Scientist: The target is a MoaD/ThiS family protein from Ignisphaera aggregans: MSSYRVSIIVKLTFLGHLKDIIGVKFLDIQISSKVKLGEFLRLALGMYPSLNRLLNNEGHITGEEVLVLINGIDINVFEDPYSELYIENSDEITFIPITHGGLTLLLG

The starting design is a 77-residue minibinder: ENNFNEELVELLLEFINFIRGGGDVGVGKSYIKAFEDLAKDVDDEDEKEEFEILISSMERSLPVLEQRRARREREAQ

Predicted starting complex, target first:
């Protein structure tokens, strides 16, 4: 019997002008086990360096006004989201710009 | 309209600060209602979809906020 392994696929989705900044509408990130949000974002940055437009070297949002949703939930509702939240299979992380020149809905 | 868009952004930023502070869920519902009222006049389909995503995220965040606040109240006694 072959050993089994868990394959975790996480979808990153980029709204508004972030699609142009990152170059794609979404990315599928494969990881071998569930990890905390901060570790996950660091791994994703290593796989896709273009994410440095949104993330610092620790995998945290760089102070741009960008909302991060995990499965539709705004991470700001958690006190320490990067250490508190785990990323698991089929999770979706959505990035929404909220500054001028960002999300179409917010600028017209 | 520039004032309309600025008002939506301002309300969203106020909501974000509110949930960071761990406020009362009833106040959170008032923010959602205010945001829905401002967004109801949007007739562009792409903008409607983006508004629906934002409203859904606000709604989904309130139960988590309630759990966070209840946990803190237990730990503070």
């Amino acid at each position: 019997m072959s050993s089994y392994r868990v394959s975790i696929i996480v979808k990153l989705t980029f709204l508004g002008h972030l699609k142009d900044i990152i170059g794609v509408k979404f990315l599928d990130i494969q990881i071998s086990s569930k990890v905390k949000l901060g570790e996950f974002l660091r791994l994703a940055l290593g796989m896709y360096p273009s994410l440095n437009r949104l993330l610092n070297n620790e995998g945290h949002i760089t102070g741009e006004e960008v909302l991060v949703l995990i499965n539709g939930i705004d991470i700001n509702v958690f006190e320490d989201p990067y250490s508190e939240l785990y990323i698991e299979n089929s999770d979706e992380i959505t990035f929404i710009p909220i500054t001028h020149g960002g999300l179409t809905l917010l600028l017209g | 309209e520039n004032n309309f868009n600025e008002e939506l952004v301002e309300l969203l930023l106020e909501f974000i600060n509110f949930i960071r502070g761990g406020g009362d869920v009833g106040v959170g519902k008032s923010y959602i209602k205010a945001f829905e009222d401002l967004a109801k006049d949007v007739d562009d389909e792409d903008e409607k979809e983006e508004f629906e995503i934002l409203i859904s995220s606000m709604e989904r965040s309130l139960p988590v906020l309630e759990q966070r606040r209840a946990r803190r109240e237990r730990e503070a006694q």

How does it sit?

Colleague: All structures and outcomes here are computed, with no binding measured. Binder helix 1 lays Leu12 and Leu13 against target Ile98, with Ile16, Ile19 and Arg20 around target Asn76. Helix 3 runs from target Leu15 and Ile96 across the stretch from Leu69 to Glu79.

Scientist: Is the first round, Phe51Met with Arg71Ile, a predicted gain, loss or neutral change?

Colleague: A loss. Neither original residue holds the target, and Met51 only grazes Leu106 and Leu107 in the target's tail. The binder shifts, and its Ile19 leaves target Asn76 and Val77, which may explain the cost.

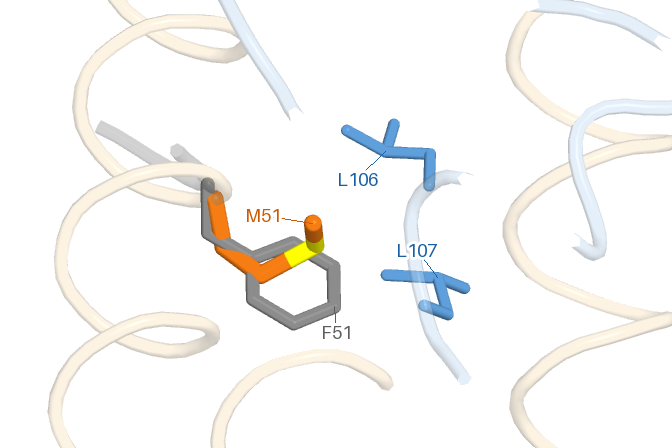
Phe51Met near target Leu106 and Leu107, old binder overlaid on the new pose, with old side chains gray, new orange and target residues blue. Only one of the repeated predictions is pictured each time, with dashes for its possible hydrogen bonds; the discussion ignores those that don't recur across predictions.

Scientist: Would Leu12Ile with Glu47Met be a gain or a loss?

Colleague: Neither, by prediction. Isoleucine keeps leucine's hydrophobic contact with target Ile98, and position 47 stays off the interface.

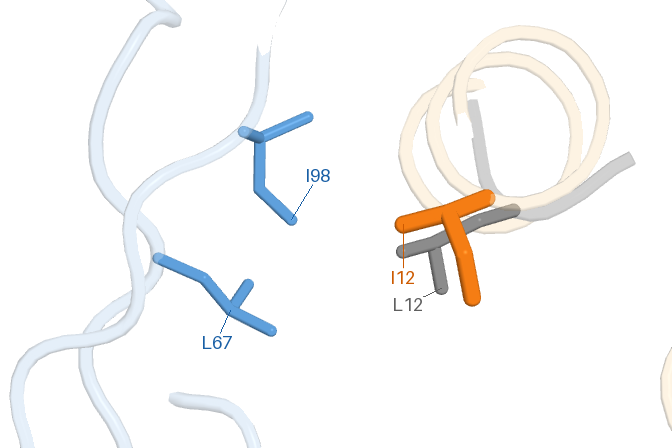
Leu12Ile with target Leu67 and Ile98.

Scientist: Should Val9Leu with Glu10Asp be considered a downgrade?

Colleague: No, a predicted upgrade, and the new baseline. Valine hardly reaches target Ile98, whereas the longer leucine rests against Ile98, Thr99, His100 and Leu106. Binder Leu8 also picks up the target's tail. Position 10 makes no steady contact, so leucine is the likelier cause, though it is not tested alone.

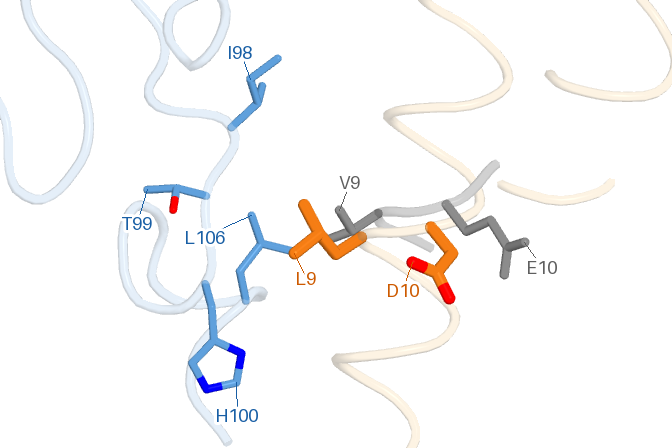
Val9Leu and Glu10Asp with target Ile98, Thr99, His100 and Leu106.

Scientist: How would you categorise Asp44Gly with Ser57Gly?

Colleague: Strongly affinity-reducing, in the model. Position 44 loses a faint touch on target Thr104, position 57 largely releases target Leu69, and the binder shifts. Glycine offers no side chain and may also loosen helix 3.

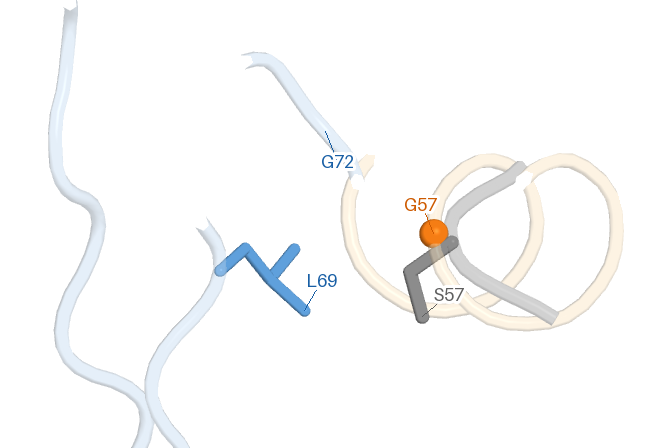
Ser57Gly with target Leu69 and Gly72.

Scientist: Does binding get worse or better with Asn5Tyr and Glu47His?

Colleague: Neither, the prediction says. Tyr5 gives up asparagine's contacts with the target's tail, including a hydrogen bond to Leu107, while position 47 moves from Thr104 and Leu105 to Leu107 and Gly108. New contacts at target Asn76 and Val77 may compensate in the shifted pose.

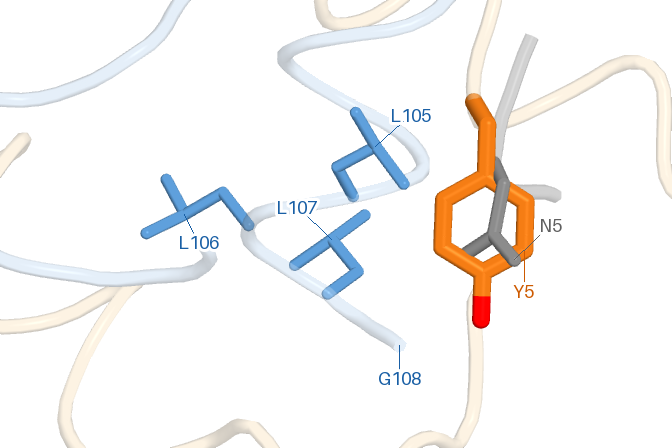
Asn5Tyr with target Leu105 through Gly108.

Scientist: What label fits Leu12Met with Arg72Val?

Colleague: A predicted loss. Methionine meets target Ile98 more fully, but valine drops arginine's light contact with target Glu79. Losing a positive charge near that acid may outweigh the added packing.

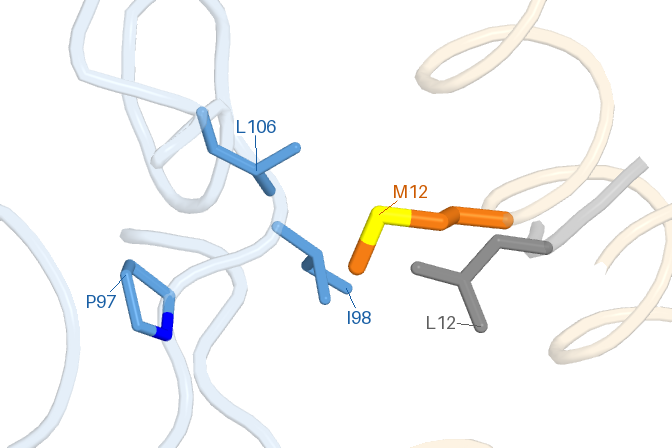
Leu12Met with target Pro97, Ile98 and Leu106.

Scientist: Gain or loss for Glu47Asp, Glu50Arg and Ser61Pro together?

Colleague: A large predicted loss, with no reliable placement of the binder. In the baseline, Glu47 and Glu50 contact the target's tail, and Ser61 hydrogen-bonds to the backbone of target Asp74. Proline cannot supply that hydroxyl and tends to disrupt helices, but the charge reversal at 50 could also contribute.

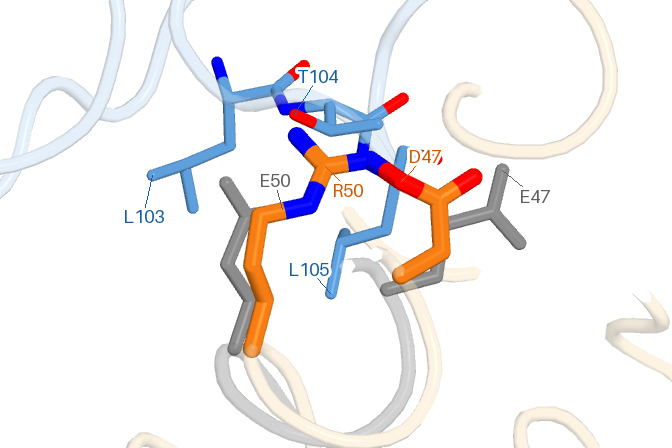
Glu50Arg and Glu47Asp overlaid on the earlier pose, with target Leu103, Thr104 and Leu105.

Scientist: Is Asn5Gln with Glu50Thr a downgrade?

Colleague: No, essentially a lateral move in predicted binding. Thr50 surrenders glutamate's hydrogen bonds to target Thr104 and Leu105 and leans on Leu106 and Leu107. Gln5 leaves those leucines and bonds to Thr104. The tail's contacts seem interchangeable.

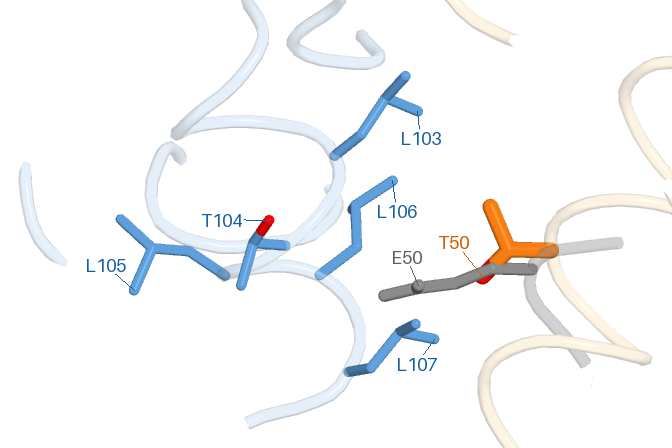
Glu50Thr with target Leu103 through Leu107.

Scientist: Which category do Ile19Met and Arg60Leu fall into?

Colleague: Affinity-reducing, as computed. Position 19 keeps target Val77 but trades Asn76 for Asp74, while Leu60 touches target Gly72 as arginine does. Flexible methionine may fit less snugly than branched isoleucine, or this polar loop may prefer arginine.

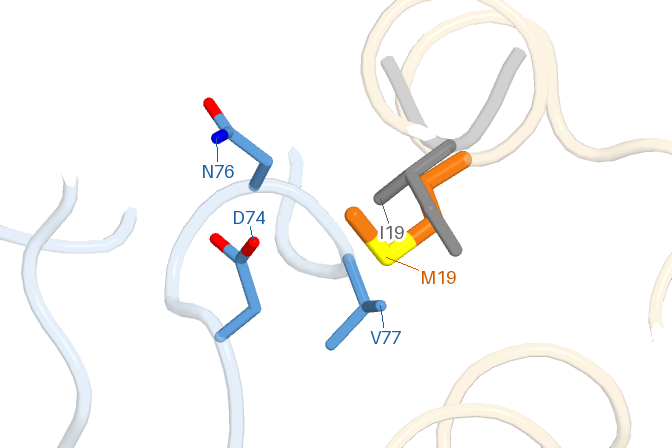
Ile19Met with target Asp74, Asn76 and Val77.

Scientist: Worse or better with Ile19Glu, Ile53Val and Ser61Lys?

Colleague: Much worse, most likely, and no dependable complex is predicted. The original residues meet target Val77, Leu15 and Asp74, respectively. Glutamate would put a negative charge near Val77 and acidic Asp74, valine shortens a hydrophobic contact, and lysine may crowd serine's site. Their effects cannot be separated.

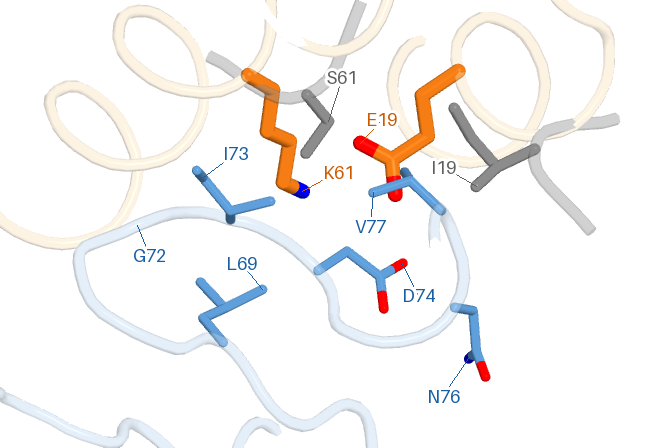
Ser61Lys and Ile19Glu with target Leu69, Gly72, Ile73, Asp74, Asn76 and Val77.

Scientist: How would you label Leu8Asp with Phe51Leu?

Colleague: A loss in the model. Asp8 abandons target Leu105 and Leu106, and Leu51 exchanges phenylalanine's contact with Leu105 for a brush against Leu106. Aspartate suits those leucines poorly, though neutral rounds also lose Leu8's contacts, so the explanation is incomplete.

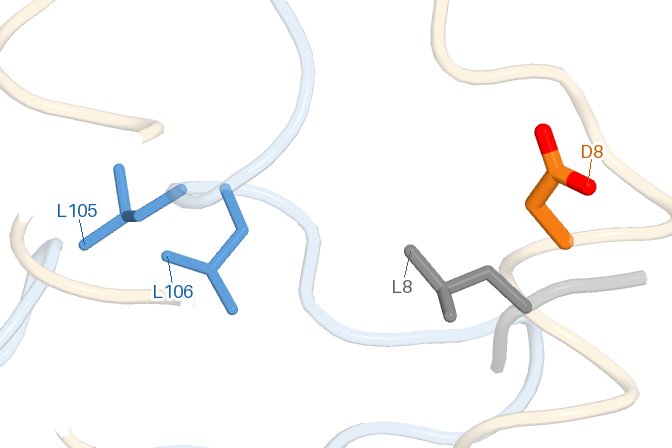
Leu8Asp with target Leu105 and Leu106.

Scientist: Would Leu13Ile with Arg72Leu bring a gain or a loss?

Colleague: A large predicted loss. The binder docks differently: position 13 skims target Leu103 instead of Ile98, and position 72 loses target Glu79. Such light contacts hardly explain so much, although both replacements of Arg72 accompany losses.

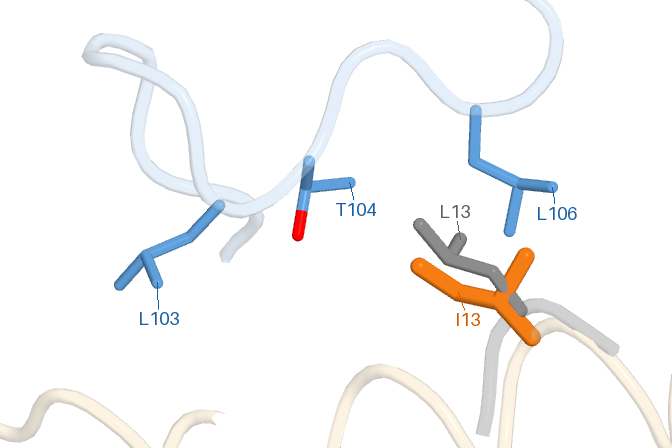
Leu13Ile near target Leu103, Thr104 and Leu106, old binder overlaid on the new pose.

Scientist: Does Leu13Trp with Ser57Thr count as a downgrade?

Colleague: Yes, a steep one by prediction. Tryptophan makes fuller contact with target Ile98 and threonine retains target Leu69, yet the binder shifts. The added bulk may not fit. With the glycine result, this hints that position 57 prefers serine, though neither round isolates it.

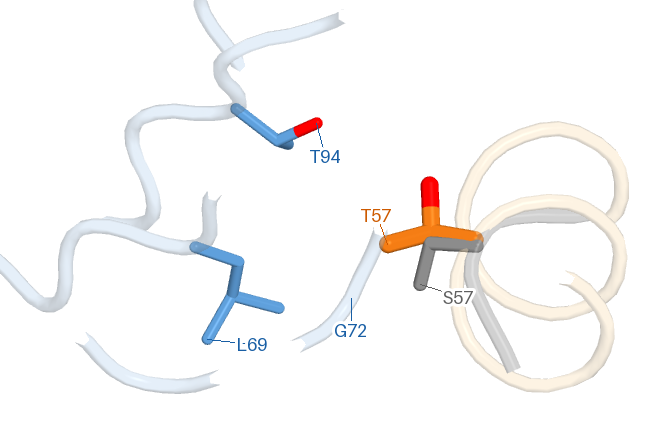
Ser57Thr near target Leu69, Gly72 and Thr94, old binder overlaid on the new pose.

Scientist: And the category for Ile53Leu, Arg60His and Arg68Ser?

Colleague: Sharply affinity-reducing, as modelled. The binder moves, position 53 leaves target Leu15, position 60 leaves target Gly72, and Ser68 lacks arginine's hydrogen bond to the backbone of target Val77. Removing long, positive side chains plausibly hurts beside this acidic stretch.

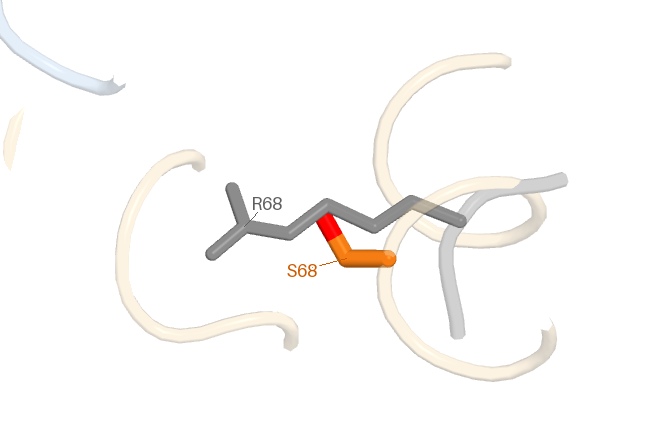
Arg68Ser, old binder overlaid on the new pose, with no target residue close enough to draw.

Scientist: Is binding worse or better with Asn5Gln, Glu50Ile and Gln77Asn?

Colleague: Most likely neither, going by the prediction. Positions 5 and 50 lose their hydrogen bonds to the target's tail, and binder position 77 stays clear. Binder Ile16 gains target Asn76, while Ser61 and Leu65 gain target Val77, perhaps balancing the account.

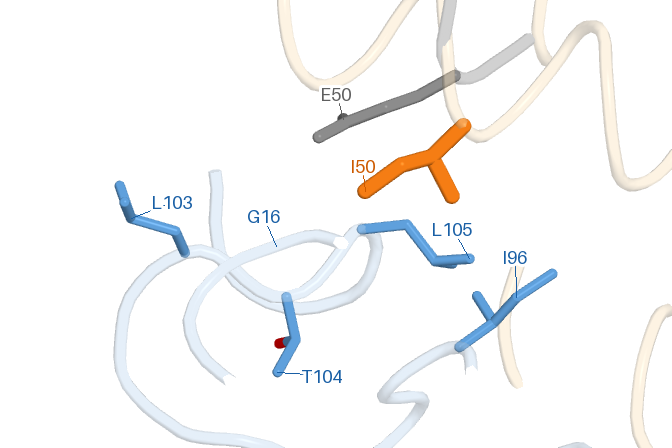
Glu50Ile with target Gly16, Ile96 and Leu103 through Leu105.

Scientist: Gain, loss or neutral for Glu50Ile with Leu54Ile?

Colleague: A predicted gain, and this becomes the baseline. Ile50 leaves the tail and lightly meets target Gly16 and Ile96, while Ile54 keeps leucine's contact with Ile96. The binder shifts, adding contacts at target Asn76 and Val77. Those also appear in neutral rounds, so branching at 54 may help the fit, possibly together with Ile50.

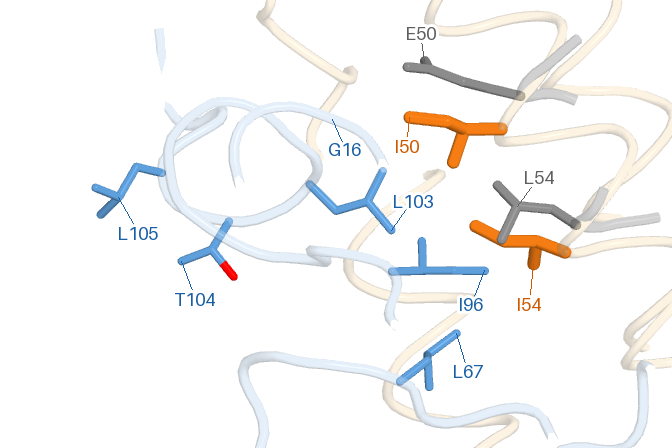
Glu50Ile and Leu54Ile with target Gly16, Leu67, Ile96 and Leu103 through Leu105.

Scientist: Would Asn5Gln with Ile19Met gain or lose binding?

Colleague: Lose it, the model suggests. Gln5 adds a contact with target Thr104, and Met19 touches the same Asp74, Asn76 and Val77 as isoleucine, so contacts do not explain it. Ile19Met is the stronger suspect, appearing in an earlier loss while Asn5Gln appears in neutral rounds.

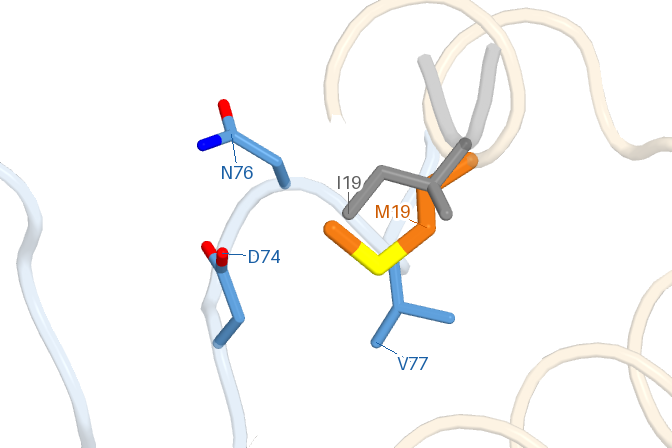
Ile19Met with target Asp74, Asn76 and Val77.

Scientist: Are Phe51His, Ile54Val and Leu65Tyr together a downgrade?

Colleague: No, a predicted upgrade, and all three enter the baseline. Position 51 stays off the target, while Val54 and Tyr65 touch target Ile96 and Val77 more lightly than their predecessors. However, binder Ser57 and Ser61 gain hydrogen bonds to the backbone of target Gly72 and Asp74, and Arg68 meets target Phe78. Helix 3 may seat better, though no single substitution can take the credit.

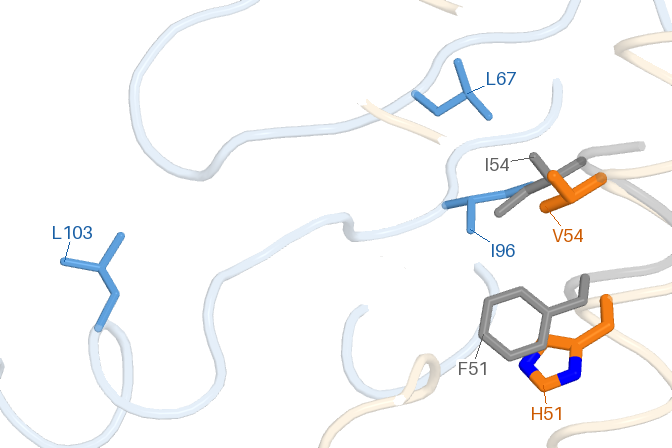
Ile54Val and Phe51His with target Leu67, Ile96 and Leu103.

Scientist: How would you categorise Asn2Phe with Gln67Glu?

Colleague: Affinity-neutral, by prediction. Position 2 trades glancing contacts with target His100 and Gly101 for equally faint ones with Gly16, His17 and Pro97. Binder position 67 stays away, and the baseline stands.

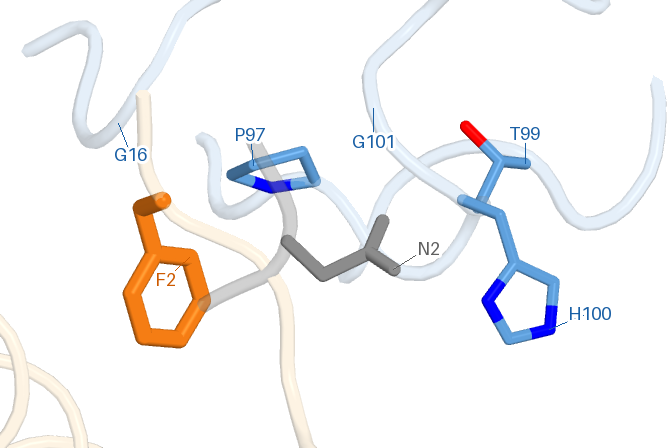
Asn2Phe with target Gly16, Pro97, Thr99, His100 and Gly101.

Scientist: Which design comes out best overall?

Colleague: The one carrying Val9Leu, Glu10Asp, Glu50Ile, Phe51His, Leu54Val (by way of isoleucine) and Leu65Tyr. It is predicted to bind far better than the start, with a confidently modelled interface: ENNFNEELLDLLLEFINFIRGGGDVGVGKSYIKAFEDLAKDVDDEDEKEIHEIVISSMERSLPVYEQRRARREREAQ

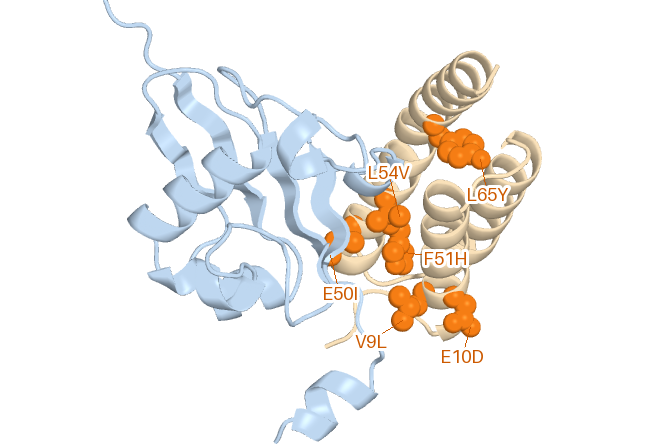
The final complex, target pale blue and binder pale orange, with side chains that differ from the start as orange spheres.

Scientist: What does this target want from a binder?

Colleague: The predictions favor hydrophobic side chains against target Ile96 and Ile98, supplied by binder Phe4, Leu9 and Leu12. Along the target's Gly72 to Glu79 stretch, they favor aliphatic packing from Ile16, Ile19 and Val64, with small hydroxyl side chains at 57 and 61 bonding to the backbone. Arginines complete the interface: Arg20 hydrogen-bonds to target Asn76, Arg68 pairs with Glu84, and Arg72 with Glu79.

Since substitutions come in groups, the cautions are inferences. The predictions discourage replacing either serine, putting methionine or an acid at 19, changing Leu13, and removing the arginines at 60, 68 or 72. They give little reason to chase the target's tail, which the best design does without.